Scientist: The target is ribosomal protein S4 from Gammaproteobacteria, possibly just one domain: MLYVVECAYTDPQSEAAWNTFYNQEKLPALVSVPGFYASQRFRALSEGCPCYLALHDIHDATVIDSDAYRRNGGGHFARWQSAIADWHRHLFLTNNTLREVAPDEVLLLGDTAEDLPVAAPILLQPGGLATEQTRYAAILPRDNLHHLATTAAVFIYQPITARLRNPAQRA

The starting design is a 72-residue minibinder: SRREIRRRARKVLQSESEDDLDELFRELMRRAPREERDDLRKLKEKIRDLYDRGDYDRFREKIRNVRDFFGD

Modelled complex:
């Protein structure tokens, strides 16, 4: 299951500190929660979409209701929330796990599979929370963005972290 | 209880009253670790400022986020 947290950030003076906190403290704490498998953060390259995404591979929807999530994943909510805008959480059922998006690659998100310039986009079906719309995801080399039609309704994201994995794995 | 937080947040969304906002945040601060109470107090003041300047859409957004994060 894919857990997606999207937002914008409205205070330029604290934005760098917020990203440092998220990348170095919050994201590692989240991937240590039982039922989190991996996480990666992104910044938008396109306009008209949420400026920041966090993508989490999780076991199921119960993970984000857990006490462990609230202690580790939800920490410092009040500290940063006043500068955060358009904060939304989504749960998707996926037909495939998204791999790491490398620094020279981009993540594409779209509402139709035909808008994505790959043979088999990853299907993201609504799986909980206020998630109402099916979406599609693809990973491309950044240099291949010229293959994207100018009329495509596609959001483009660059990675701003590695894909962090839960250090606690079953044998 | 998280159920109580959801109830109080819903009440704030209905009434948009300062008294209901104060009650919600009093409940949040009562349950919070001591080191997080100052952050909650600052957040309440920012939310009040949104309402006072007429930014009702952002006000409601913040209350929904508090409900969703703290109240399930």
């Amino acid at each position: 299951m894919l857990y997606v947290v999207e937002c914008a950030y409205t205070d330029p003076q604290s934005e760098a500190a917020w990203n440092t906190f998220y990348n170095q403290e919050k994201l590692p704490a989240l991937v240590s929660v039982p039922g989190f498998y991996a996480s990666q953060r992104f910044r938008a390259l396109s306009e008209g979409c949420p400026c920041y995404l966090a993508l989490h591979d999780i076991h199921d929807a119960t993970v984000i209701d857990s006490d462990a999530y609230r202690r580790n994943g939800g920490g410092h909510f009040a500290r940063w929330q006043s500068a955060i805008a358009d904060w939304h959480r989504h749960l998707f059922l996926t037909n495939n796990t998204l791999r790491e998006v490398a620094p020279d690659e981009v993540l594409l998100l779209g509402d139709t599979a035909e808008d994505l310039p790959v043979a088999a986009p990853i299907l993201l079906q609504p799986g909980g929370l206020a998630t109402e719309q099916t979406r599609y995801a693809a990973i491309l080399p950044r240099d291949n963005l010229h293959h994207l039609a100018t009329t495509a309704a596609v959001f483009i994201y660059q990675p701003i972290t590695a894909r962090l994995r839960n250090p606690a794995q079953r044998a | 209880s998280r159920r109580e937080i959801r109830r109080r947040a819903r009440k704030v969304l209905q009434s948009e009253s300062e008294d209901d906002l104060d009650e919600l945040f009093r409940e949040l601060m009562r349950r919070a670790p001591r080191e997080e109470r100052d952050d909650l107090r600052k957040l309440k003041e920012k939310i009040r400022d949104l309402y006072d300047r007429g930014d009702y859409d952002r006000f409601r957004e913040k209350i929904r986020n508090v409900r969703d994060f703290f109240g399930d």

How does it sit?

Colleague: The prediction cannot place it reliably on the target. Every structure and binding effect we discuss is a computational judgment of a modelled interface, not a measurement.

Scientist: Binder residues D39, in helix 3, and N65, in helix 4, have no established partners. Is D39V+N65Q a gain-of-affinity change?

Colleague: No, predicted affinity falls. The mutant's placement is also uncertain, so contacts cannot explain why.

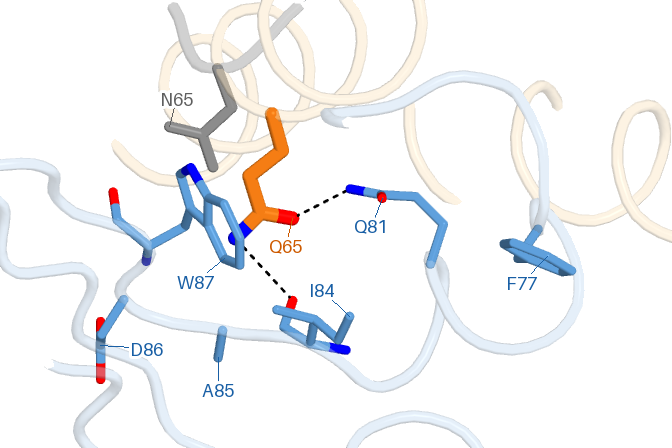
N65Q near target Q81, I84 and W87, with the old side chain gray, the new one orange and target residues blue. Dashes in these pictures mark polar contacts in a single prediction; the description keeps to bonds found in a majority of the models.

Scientist: Does R2Y+D39M damage the interface? R2, in helix 1, likewise has no known partner.

Colleague: Yes, modelled binding suffers, again without a trustworthy pose to interpret. The starting design remains the parent sequence, the best so far.

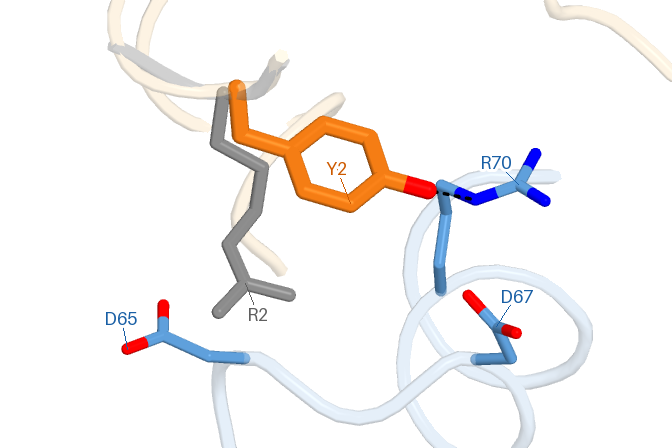
R2Y near target D65, D67 and R70, with the old binder overlaid on the new pose.

Scientist: With K46H, at another unplaced helix 3 position, would the complex be more or less stable?

Colleague: More stable, the model says. A defined pose emerges, with H46 against target S82. Perhaps a compact ring settles there better than a flexible, charged lysine. This becomes the parent sequence.

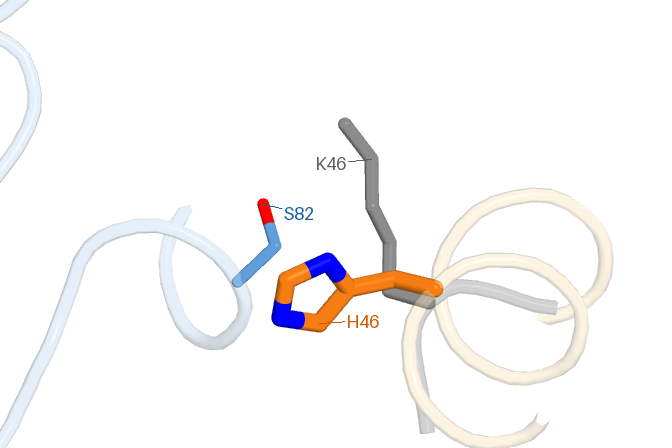
K46H beside target S82.

Scientist: K62, in helix 4, hydrogen-bonds to the backbone of target Q81 and I84, and loop residue F70 rests on target F77. What happens with K62Q+F70M?

Colleague: Predicted binding stays put, so neither is kept. Q62 retains those bonds and adds more to Q81, while M70 meets target A78 and Q81. Binder R58 gains backbone bonds, but packing lost elsewhere may offset that.

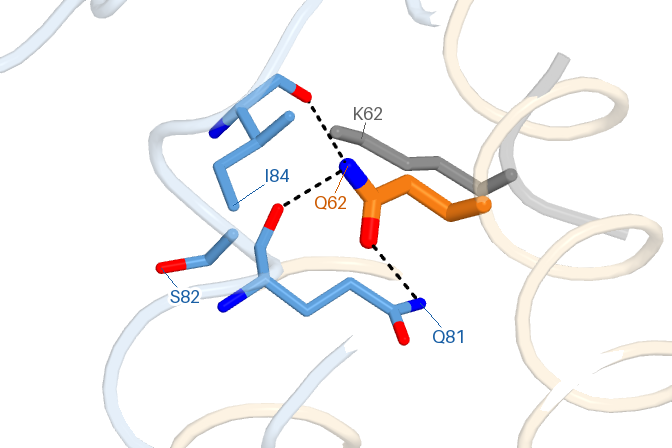
K62Q with target Q81, S82 and I84.

Scientist: R2 forms a salt bridge with target D67 but lies against target R70. How does R2F+K62Q fare?

Colleague: Better in the prediction, and both carry forward. The pose shifts: F2 packs against target R70, Q62 preserves the backbone bonds, and R58 bonds to the backbone of target S82 and I84. Removing repulsion between arginines plausibly helps, although neither mutation is tested alone.

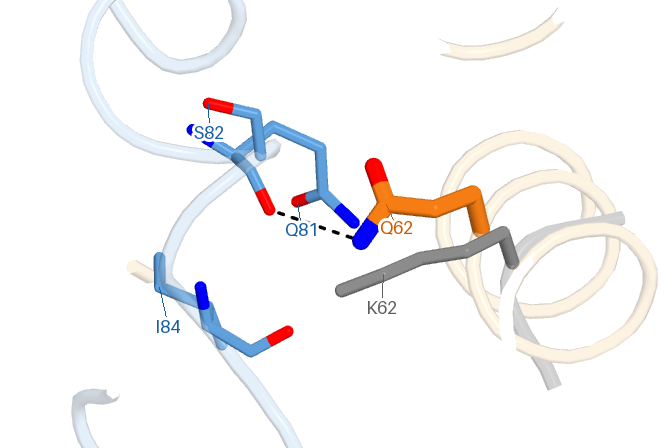
K62Q among target Q81, S82 and I84.

Scientist: E35 grazes target H76, E61 touches target A85 and bonds to the D86 backbone, and F69 contacts target F77. Does E35D+E61D+F69L sacrifice binding strength?

Colleague: Yes, computed strength drops. L69 touches target F77 and W87, but D35 has no lasting contact, and D61 retains only an unfavorable closeness to target D86. The shorter acids may simply lack reach.

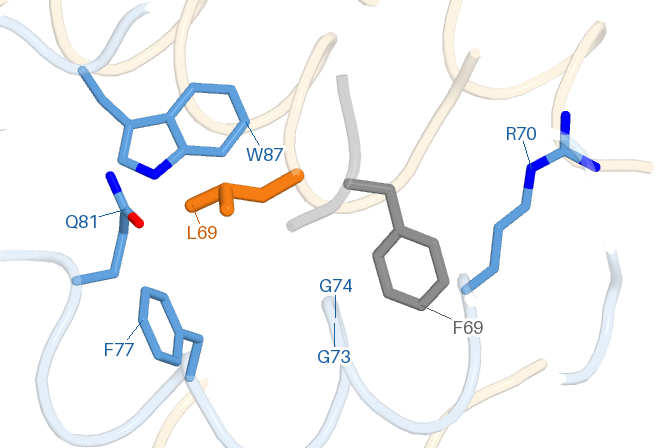
F69L near target R70, F77, Q81 and W87.

Scientist: L40, in helix 3, lies on target F77 and A78. Does L40I gain affinity?

Colleague: No, predicted affinity is essentially unchanged, and leucine stays. I40 only brushes A78, but added contacts from Q62 and F69 to target Q81 may compensate.

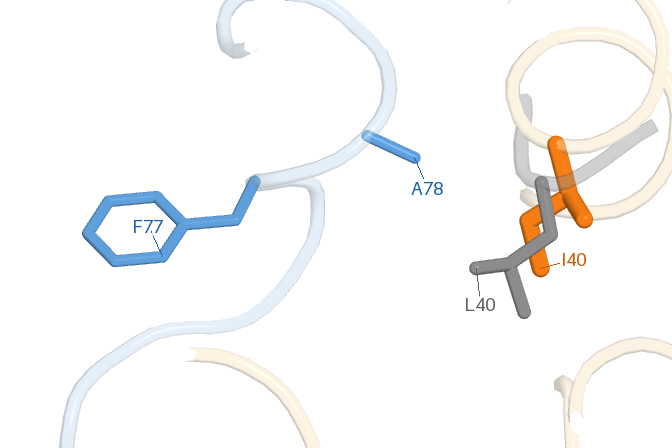
L40I beside target F77 and A78.

Scientist: In helix 4, R58 holds the backbone of target S82 and I84, and D68 leans on target W87. Is R58L+D68G damaging?

Colleague: Yes, modelled binding suffers badly. The pose moves, L58 finds no stable partner, and G68 hardly reaches W87. Leucine's side chain cannot donate hydrogen bonds, and glycine may loosen the helix, so either could be responsible.

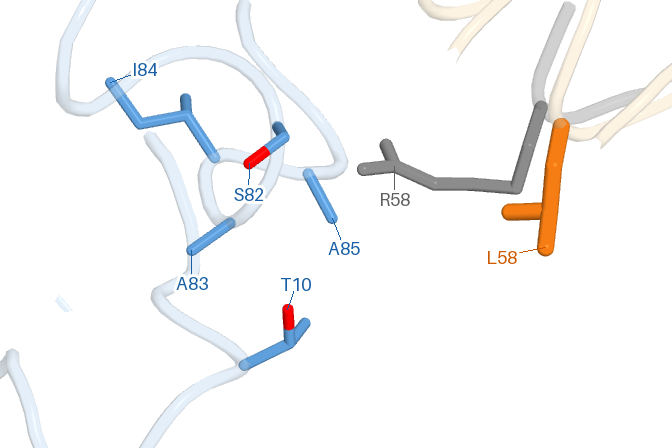
R58L near target S82, I84 and A85.

Scientist: E36, in helix 3, bonds to the backbone of target H76, and N65 touches target W87. Would E36D+N65M make the complex more or less stable?

Colleague: More stable by prediction, giving a new parent sequence. D36 loses steady contact, while M65 spreads across target Q81, I84 and W87, and E61 gains a bond to the W87 backbone. Methionine filling that largely hydrophobic patch is the likelier explanation.

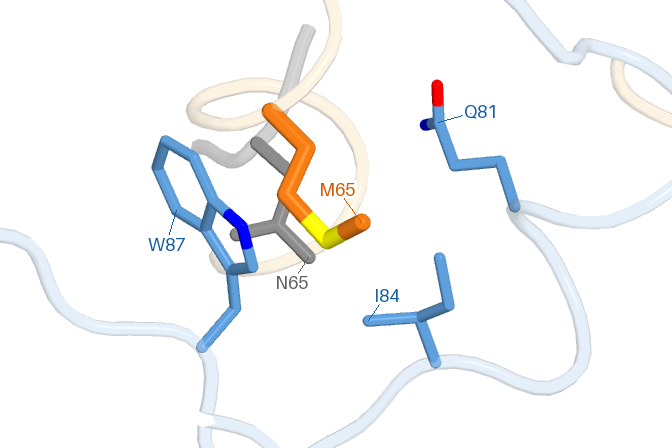
N65M with target Q81, I84 and W87.

Scientist: D39 forms a salt bridge with target R79, H46 sits on target S82, and R58 bonds to the target backbone. What does D39N+H46S+R58N do?

Colleague: Predicted binding decreases sharply. N39 still packs against target A78 and R79 but loses the salt bridge, S46 scarcely meets S82, and N58 disengages. Lost charge and lost reach probably both matter, though their shares are unclear.

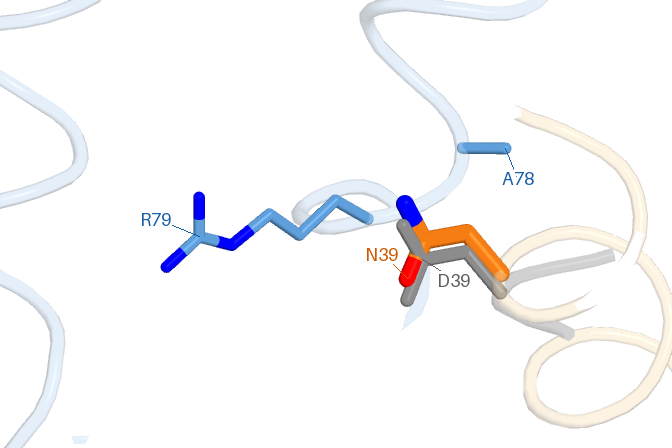
D39N beside target A78 and R79.

Scientist: L43, in helix 3, nestles against target A78, Q81 and S82. E61 bonds to the backbone of target D86 and W87, and Q62 to that of Q81 and I84. How does L43R+E61D+Q62M compare?

Colleague: It fares far worse in the model, which can no longer place the binder reliably. A crowded charge at 43, a shorter acid at 61 and lost hydrogen bonding at 62 are all possible causes.

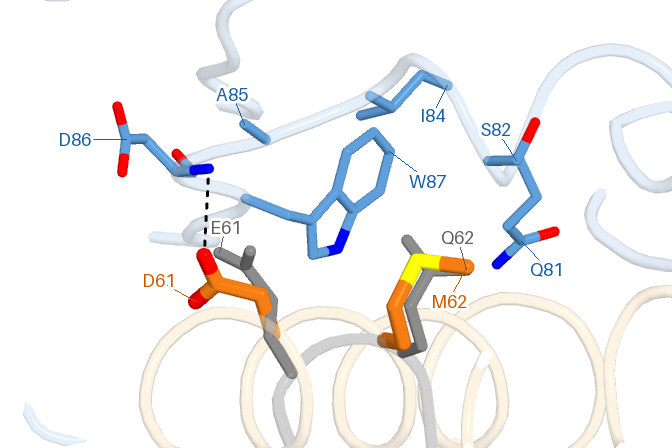
E61D and Q62M near target Q81, I84, D86 and W87.

Scientist: Does L43M+F69W sacrifice strength? L43 has those same partners, and F69 touches target F77 and W87.

Colleague: No, predicted strength is preserved, and the parent sequence stands. M43 covers target F77, A78 and Q81, apparently a fair substitute for leucine. W69 additionally reaches target K26, G73 and G74, without evident benefit.

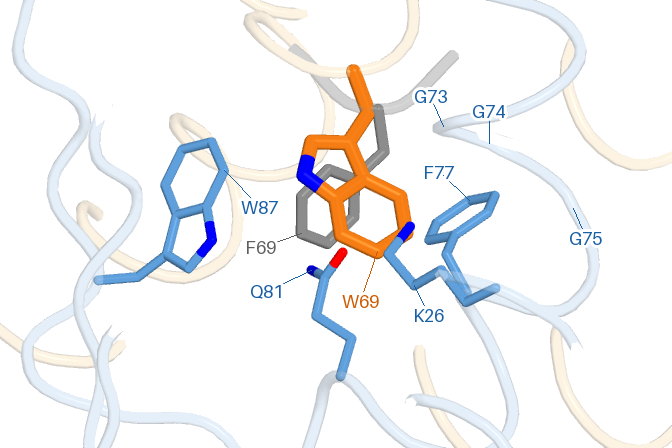
F69W among target K26, G73, G74, F77 and W87.

Scientist: Loop residue D72 bonds through its backbone to target R70 and sits near target D65, another acid. Changing it along with L43, does L43A+D72N gain affinity?

Colleague: No, computed affinity drops steeply. N72 rests on target R71, while A43 makes only glancing contact with target A78. Losing leucine's bulk probably leaves a gap.

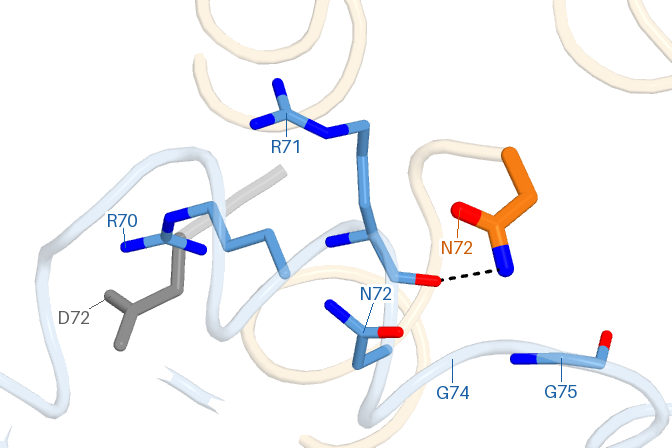
D72N near target R70 and R71, with the old binder overlaid on the new pose.

Scientist: V66, in helix 4, just brushes target Q81. Does V66T hurt the interface?

Colleague: No, binding is predicted to hold, and valine stays. T66 hydrogen-bonds to Q81, but L43 and D68 lose some packing, which may cancel the benefit.

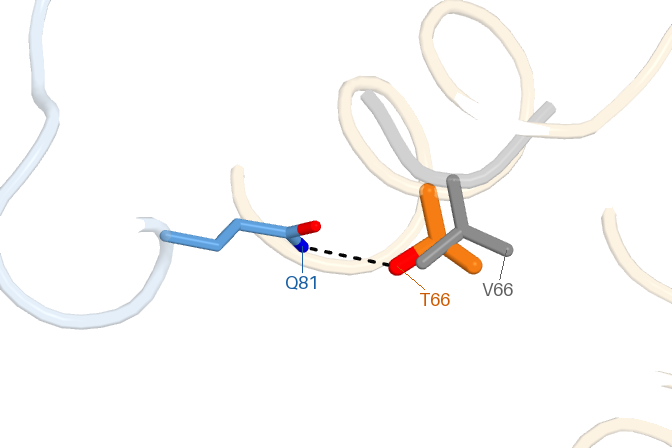
V66T beside target Q81.

Scientist: F69 contacts target F77 and W87, F70 skims target Q81, and D72 lies by target D65 and R70. Would F69G+F70M+D72N leave the complex more or less stable?

Colleague: More stable in the prediction, so all three are kept. G69 makes little contact, but M70 now covers target F77 and Q81, and N72 packs on target L30 and Y69, hydrogen-bonding to Y69. Glycine may let the tail rearrange while asparagine removes a charge repulsion. F70M and D72N brought no gain in earlier combinations, so context seems important.

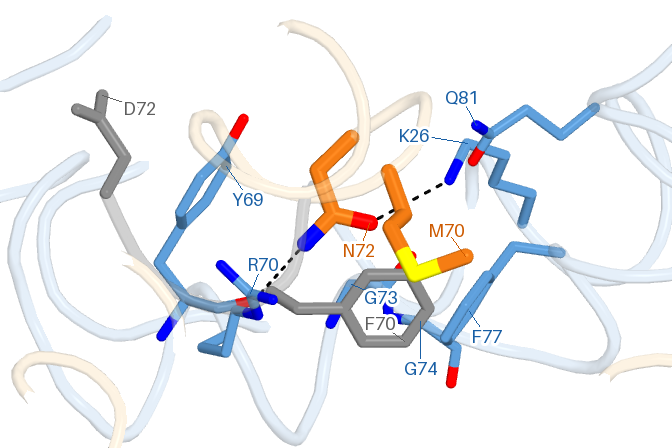
D72N and F70M near target Y69, F77 and Q81, with the old binder overlaid on the new pose.

Scientist: Which design is best overall?

Colleague: That one, carrying R2F+E36D+K46H+K62Q+N65M+F69G+F70M+D72N. Its predicted binding is far better than the starting design's, with a confident interface: SFREIRRRARKVLQSESEDDLDELFRELMRRAPREDRDDLRKLKEHIRDLYDRGDYDRFREQIRMVRDGMGN

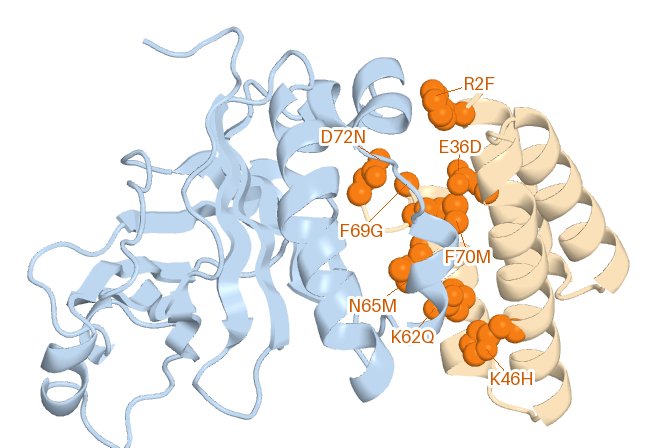
The final complex, target pale blue and binder pale orange, with side chains that differ from the start as orange spheres.

Scientist: So what does this target want from a binder?

Colleague: The predictions favor helices 3 and 4 gripping the target from A78 to W87. Its exposed backbone suits hydrogen-bonding side chains with enough reach: binder R58, E61 and Q62. Around these, the model likes leucine or methionine at binder position 43, histidine at 46 against target S82, and methionine at 65 against target I84 and W87. An acid at 39 complements target R79.

At the edges, the predictions favor binder F2 against target R70, and a tail with G69, M70 and neutral N72 reaching target F77 and Y69.

They discourage shortening 58 or 61, putting alanine or arginine at 43, and adding bulk at 69 merely to make more contacts. Most of this evidence comes from combined mutations, so each single preference remains an inference.